Nanobody design against an SRPBCC family protein

Target, an SRPBCC family protein from Actinomycetes: MGTLNEDWPVAELDAVRRLRVVARTTAAAAYAEHVVPAPFDRVWGLASDLEEQLPRLITDISAFTVTSVRGDRLEARARSPLGMRARFDVVLRPGWCLMQSRFVLGGMAAVPEGDGTRFAFFGALRIPGVRWLDRALHPLVDPLGAKALKRLTDQLDLP

Starting nanobody, numbered sequentially rather than by an antibody scheme: QVQLQESGGGLVQAGGSLRLSCTTSGRTSSLKFLSWFRQAPGEEREFVGAIRLSNDRTYYADSVKGRFTISRDNAKNTFYLQMNSLKTEDTAVYYCAAAEGFYPLFNSEFVDYWGQGTQVTVSS

Computed backbone of the complex, before any changes:
Amino acid sequence: MGTLNEDWPVAELDAVRRLRVVARTTAAAAYAEHVVPAPFDRVWGLASDLEEQLPRLITDISAFTVTSVRGDRLEARARSPLGMRARFDVVLRPGWCLMQSRFVLGGMAAVPEGDGTRFAFFGALRIPGVRWLDRALHPLVDPLGAKALKRLTDQLDLP
Amino acid sequence: QVQLQESGGGLVQAGGSLRLSCTTSGRTSSLKFLSWFRQAPGEEREFVGAIRLSNDRTYYADSVKGRFTISRDNAKNTFYLQMNSLKTEDTAVYYCAAAEGFYPLFNSEFVDYWGQGTQVTVSS
């Protein structure tokens, strides 16, 4: 068994595989992926318009407002139908979006695949001190990712 | 094909004001955002601000927020960058830009259409 050195190669993962790893290493995570029958630019162009699309994709977001922009990093404020408000830090690049607030971690990823696009959606609750509940929470949150993917697919068919 | 033409650049003293204009023409119906970028000598092109065409919502880089204002006049197919309280750090070539998607307006690598640029020089 050798020791790691500072030049050890970093494994190159496509964006969807990176998001899948994030989801698998995150407690209480919902994850879903699907091959959408539309080109990458169309799928990502729609999904990455966060102010317009997050309220349509996620039932727990009623409004999403970008408040600061610096390169590929954004600050935003979200409101839920239940009256909760949250500040998000966002990274948004072609095919990659990761966002987090005090209580929520979320993300999207996409890569071209054949004539379509492999799109993944990820969400998790950041509940301090309750990691021991993770196994009980997985069945409750897993369907949320699939719902977001279905809504994205439905919007692409509308045009 | 979208065409963009900037005007209104020039020399101004620090603390002064300047208004840039960008006239749009061509197939503009697919555009979602109009934006301004700038590039100082030896630096990368940086985002300044944008306007969403569907509802006129504006976005600004932190470095210009409160000093710069974006507006537009749909009758003239023109949008503006009003620059107040100018600083020597604002010296750059200013480009108007247009995008069909959300993420290109923040990152110059993904802008769909560029203007030719107009020089703004702020002297001390």

Nothing here is measured experimentally; all structures and binding effects are computational predictions.

1. The way I see it, G to A at position 101 is a predicted gain for binding. In the starting template, this CDR3 glycine has no lasting contact with the target, whereas alanine just grazes target G45. Meanwhile, binder R52 loses its salt bridges to target E51 and E52, so the contacts alone hardly explain the gain. The methyl group may fill a small gap or limit the loop's flexibility. A101 goes into the template.

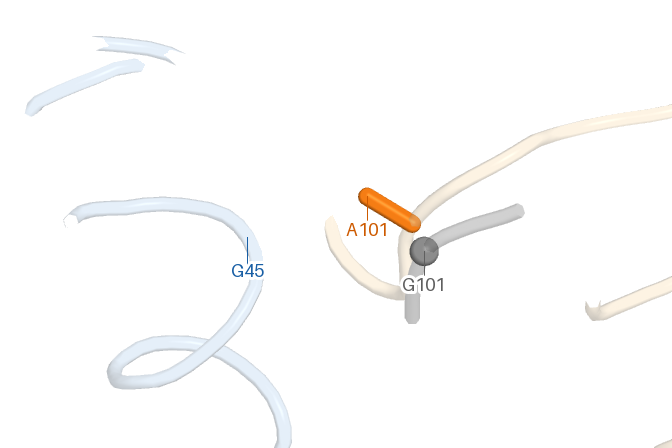
G to A at position 101 beside target G45, with the old side chain in gray, the new one in orange and the target in blue. Throughout, dashed lines are the polar contacts of just the one model drawn; the text follows the consensus of the predictions, so the two can differ.

2. L to I at position 31 plus F to Y at position 110, versus the template: stronger predicted binding. Position 31, in CDR1, makes no stable target contact with either side chain. In CDR3, the ring at 110 rests against target P94 before and after the swap, a common pairing between aromatic residues and proline. Tyrosine's hydroxyl may suit a partly exposed site, but no new contact appears, and neither swap can be credited alone. Both are carried forward.

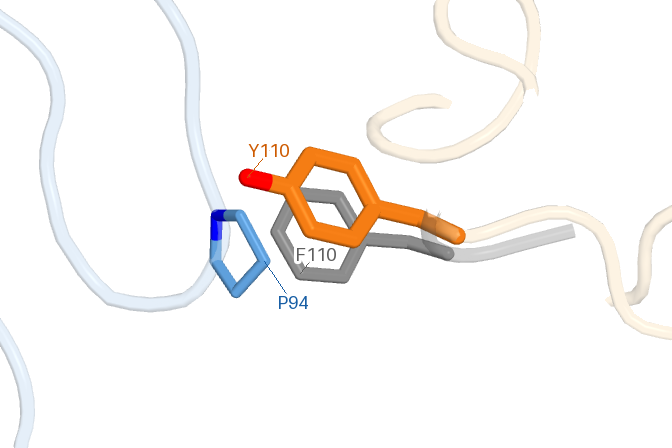
F to Y at position 110, with target P94.

3. It seems that L to I at position 34, E to R at position 100 and P to N at position 104, when placed in the template, are favorable to predicted binding. Positions 34 in CDR1 and 104 in CDR3 have no regular target partner before or after. E100, also in CDR3, has none either, but arginine just reaches target D41, and a positive charge plausibly suits that acidic neighbor better. Binder F102 also gains contact with target L50, and binder Y103 with target G45, suggesting that the loop settles more closely. The credit belongs to the set, and all three swaps enter the template.

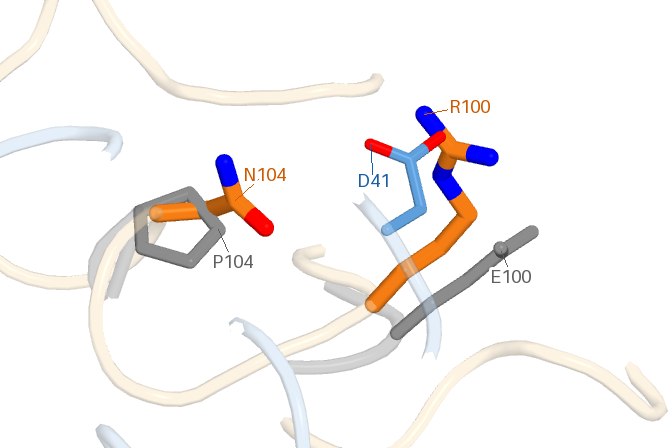
E to R at position 100 and P to N at position 104, with target D41.

4. For this binder, F to R at position 102 with F to Q at position 106 is predicted to hinder binding severely. In the template's CDR3, F102 lies against target S48, D49, L50 and L92, while F106 covers target V69 and L74. The variant cannot be placed reliably on the target, so its contacts are unknown. Charged and polar side chains are probably poor replacements for rings on this leucine- and valine-rich surface. The template is unchanged.

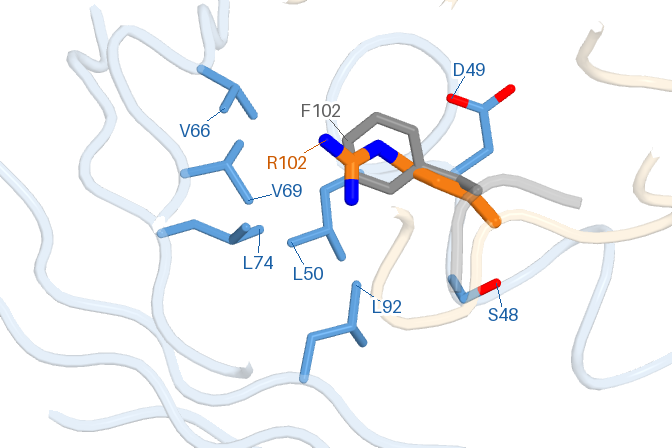
F to R at position 102, with target S48, D49, L50, V69, L74 and L92.

5. What F to M at position 102 does to predicted binding is leave it about as is. Methionine keeps the ring's contacts with target D49, L50 and L92, giving up the one with S48. A flexible hydrophobic chain apparently covers enough of this patch, which suggests that aromaticity is not essential here. With no clear gain, the template keeps F102.

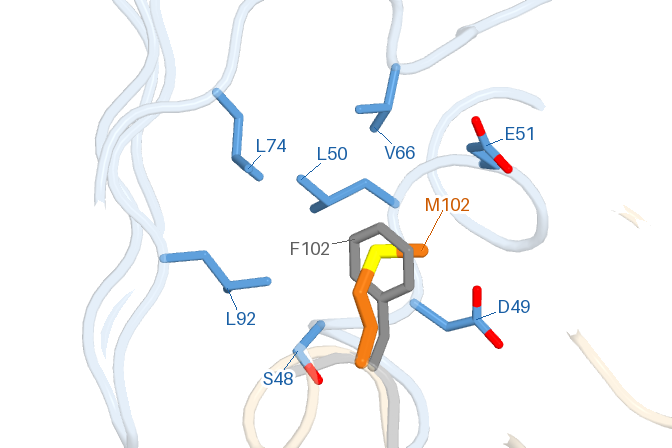
F to M at position 102, with target S48, D49, L50 and L92.

6. With R to P at position 52 and N to D at position 107, the variant's modelled engagement with the target likely fades. R52, in CDR2, forms a salt bridge with target D49 and leans on target E52, while proline holds no contact. In CDR3, N107 only brushes target D72, and aspartate puts a negative charge beside that acid. Lost attraction and added repulsion could both contribute. Neither swap is kept.

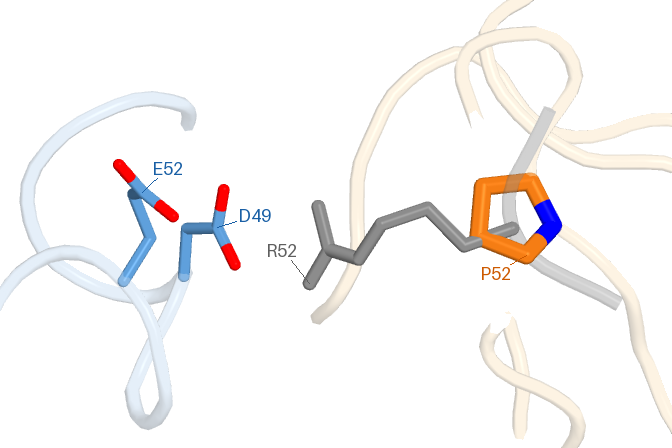
R to P at position 52, with target D49 and E52.

7. As I see it, Y to P at position 103 with Y to L at position 110 is a large predicted loss for binding. Y103 spreads from CDR3 across target W44, G45, S48, L92 and P94, but proline reaches only S48 and L92. L110 still meets target P94, as tyrosine does. Elsewhere, binder Y59 loses target V66 and binder F102 loses target L50. Reduced coverage and a constrained backbone at 103 are plausible causes, though L110 may share responsibility. The template stands.

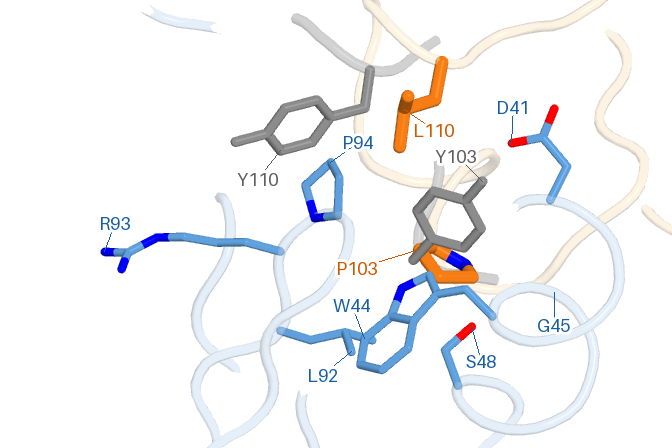
Y to P at position 103 and Y to L at position 110, with target W44, G45, S48, L92 and P94.

8. A to N at position 101, Y to P at position 103 and Y to L at position 110, versus the template: much weaker predicted binding. Asparagine sits more fully against target G45 than alanine does, and binder F102 trades target L50 for V66. L110 retains target P94, but P103 again gives up target W44, G45 and P94. The closer contact at 101 does not appear to make up for the two missing tyrosines. All three swaps are dropped.

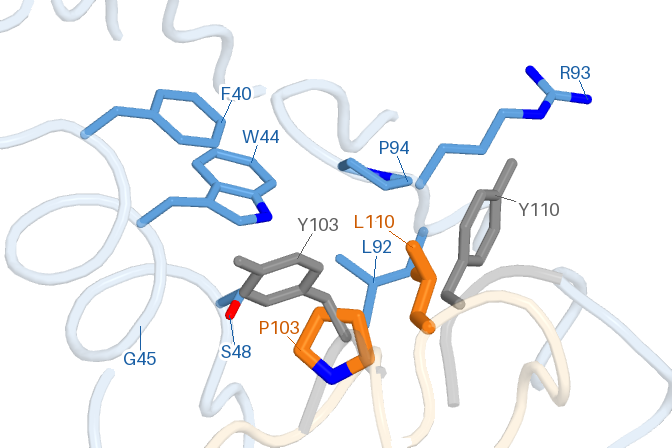
Y to P at position 103 and Y to L at position 110, with target F40, W44, G45, S48, L92 and P94.

9. It seems that R to N at position 57 and F to Y at position 102, once in the template, are unfavorable to computed binding. R57, in CDR2, makes a salt bridge to target E51 and a hydrogen bond to the backbone of target V66. The shorter, neutral asparagine makes neither. Y102 touches the same target residues as phenylalanine, so the missing arginine is the likelier cause, although a cost from the added hydroxyl cannot be excluded. The template stays as it is.

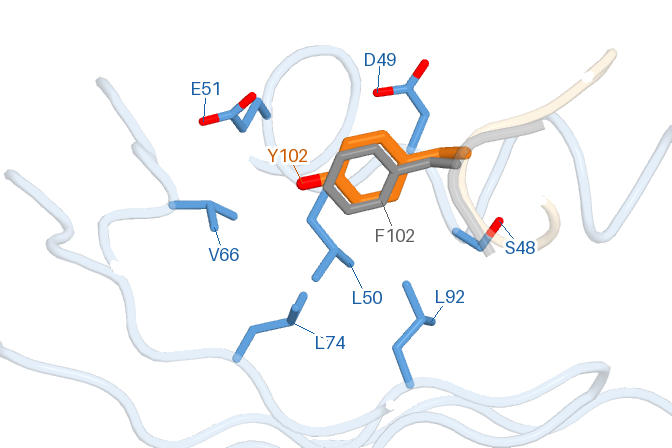
F to Y at position 102, with target S48, D49, L50 and L92.

10. For this binder, R to W at position 57 with Y to M at position 59 is expected to hinder binding greatly. Both CDR2 residues normally engage target E51: R57 by its salt bridge, and Y59 by a hydrogen bond while lying against target E51 and V66. Tryptophan and methionine merely skim that glutamate, and their predecessors' contacts with target V66 vanish. I infer that largely nonpolar side chains leave the carboxylate without suitable partners. Neither swap is retained.

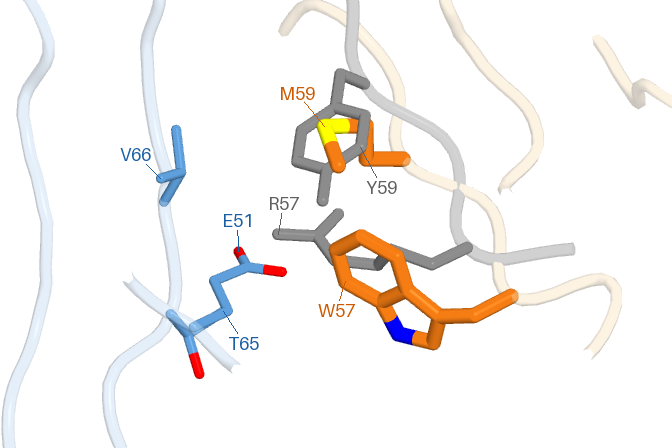
R to W at position 57 and Y to M at position 59, with target E51, T65 and V66.

11. What R to K at position 57, A to G at position 101 and Y to N at position 110 do to predicted binding is weaken it sharply. Lysine preserves the salt bridge to target E51 and lies along that residue, but lacks arginine's hydrogen bond to the target V66 backbone. Glycine loses the light touch on target G45, undoing the swap from variant 1. N110 still meets target P94, though without a ring. Several costs may add up, and keeping the charge at 57 does not protect this combination. The template is unchanged.

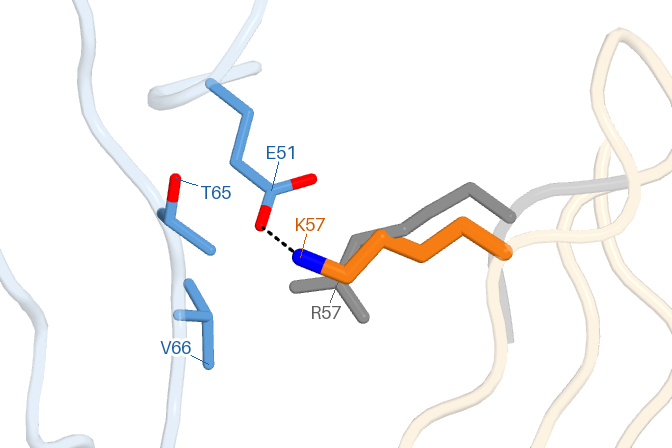
R to K at position 57, with target E51, T65 and V66.

12. With R to H at position 52 and R to L at position 57, the variant's predicted engagement with the target likely falls steeply. The template's arginines pair with target D49 and E51, respectively. Histidine is mostly uncharged at neutral pH and leucine is nonpolar, so lost attraction to this acidic patch is a reasonable explanation. No trustworthy bound arrangement emerges to check that against. Both arginines stay.

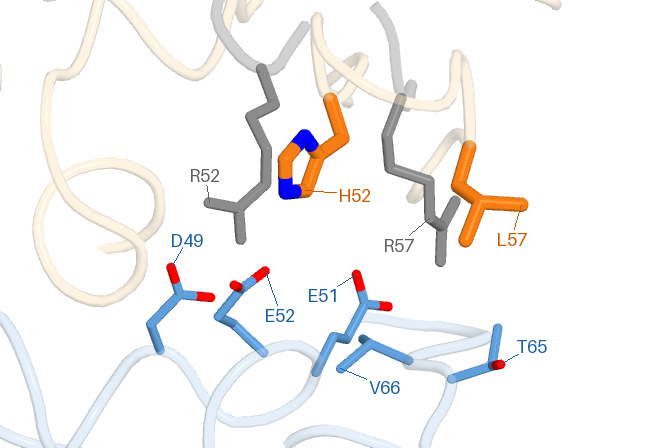
R to H at position 52 and R to L at position 57, with target D49, E51, E52 and V66.

13. The way I see it, R to Y at position 52 with Y to F at position 110 is a major loss for predicted binding. In the template, R52 engages target D49 and E52, and Y110 rests on target P94. The variant's placement is too uncertain to assign new contacts. Since F110 sits against target P94 in the starting design, I suspect mainly the lost charge at 52, but the swaps are not separated. Neither is adopted.

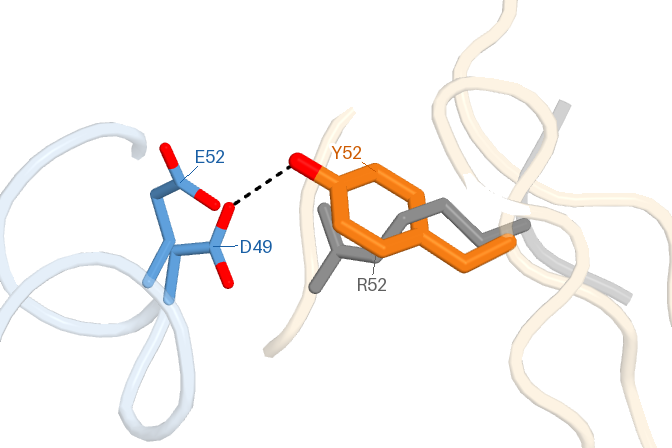
R to Y at position 52, with target D49 and E52.

14. R to H at position 57, F to Y at position 102 and F to I at position 106, versus the template: far weaker computed binding. Histidine hydrogen-bonds to target E51 but lacks arginine's salt bridge and backbone bond. Y102 exchanges target L50 for L74, while I106 keeps target V69 and L74 and adds G71. Binder R52 also loses contact with target E52, and binder Y103 with target G45 and L92. The fit seems disturbed across both loops, with no single swap clearly responsible. The template stands.

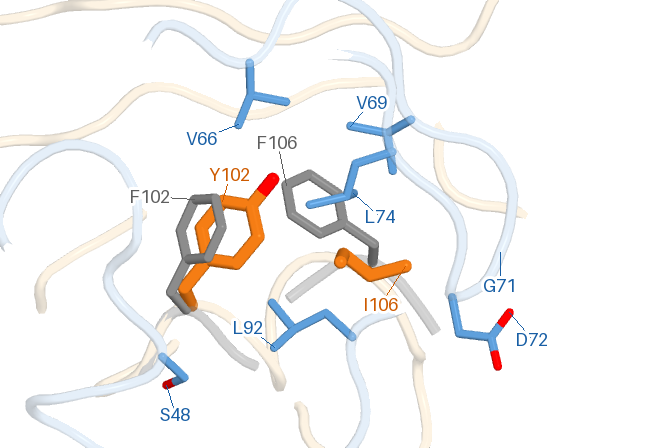
F to Y at position 102 and F to I at position 106, with target S48, V69, G71, L74 and L92.

15. It seems that F to I at position 102 and Y to F at position 110, when placed in the template, are very unfavorable to predicted binding. Isoleucine keeps target S48 and D49 but loses the hydrophobic partners L50 and L92, and binder Y103 also parts from target L92. F110 remains against target P94. Branched isoleucine may lack the reach that lets methionine stand in at 102, although removing the hydroxyl at 110 could matter too. Both swaps are dropped.

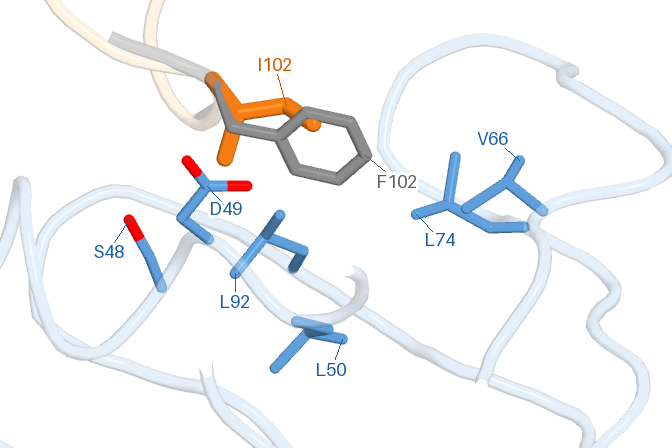
F to I at position 102, with target S48, D49, L50 and L92.

16. For this binder, N to M at position 55 with Y to I at position 59 is predicted to be roughly binding-neutral. Position 55, in CDR2, grazes target E52 either way. Isoleucine gives up tyrosine's hydrogen bond to target E51 and makes only glancing contact with target E51, V66 and V69. Binder F102 gains contact with target E51 and V66, which may compensate. Unlike variant 10, this one also keeps R57 as a partner for the glutamate. The template does not change.

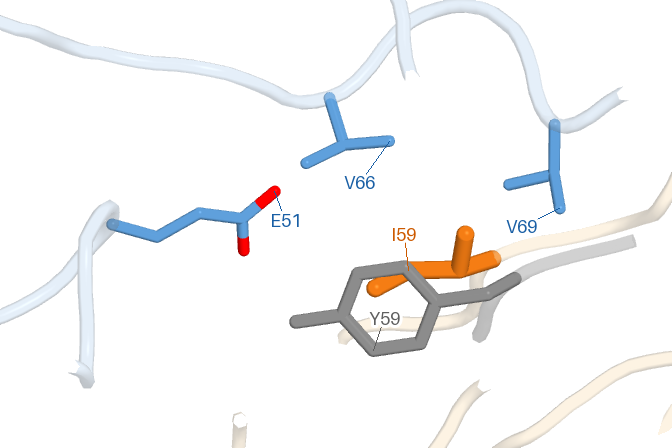
Y to I at position 59, with target E51, V66 and V69.

The best design overall is variant 3, which carries I31, I34, R100, A101, N104 and Y110. It is predicted to bind far better than the starting nanobody, and its interface is modelled with confidence.

Final sequence: QVQLQESGGGLVQAGGSLRLSCTTSGRTSSIKFISWFRQAPGEEREFVGAIRLSNDRTYYADSVKGRFTISRDNAKNTFYLQMNSLKTEDTAVYYCAAARAFYNLFNSEYVDYWGQGTQVTVSS

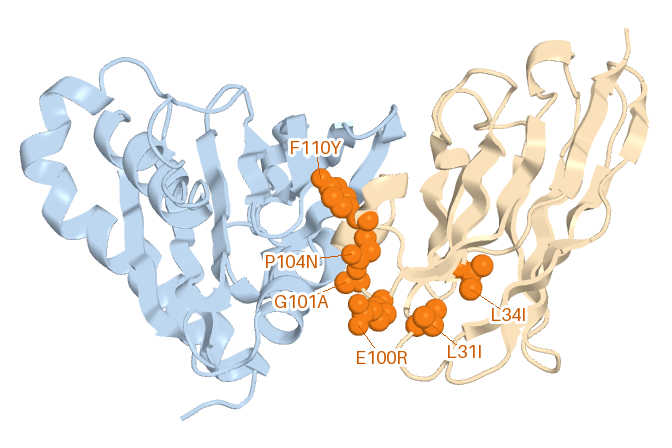
The whole final complex, with the target in pale blue, the binder in pale orange and the side chains that differ from the start as orange spheres.

Against this target, the predictions favor positive charge in CDR2 and broad hydrophobic coverage from CDR3. In CDR2, that means arginines at 52 and 57 facing target D49, E51 and E52. Binder Y59 adds a hydrogen bond but appears replaceable in at least one setting. The framework supports them, with F47 against target V69, D62 hydrogen-bonded to target S68 and the V69 backbone, and K65 to the target T67 backbone, although no variant tests these positions.

In CDR3, the predictions favor phenylalanine or methionine at 102 to reach target L50 and L92, tyrosine at 103 to span the surface between target W44 and P94, and phenylalanine at 106 over target V69 and L74. Alanine is preferred to glycine at 101, the only gain traced to a single swap, while R100 and Y110 belong to favorable combinations. The changes to avoid, all judged from combined swaps, are replacing either CDR2 arginine, placing an acid beside target D72, making 102 and 106 charged or polar, shortening the reach of 102, and putting proline in place of the ring at 103.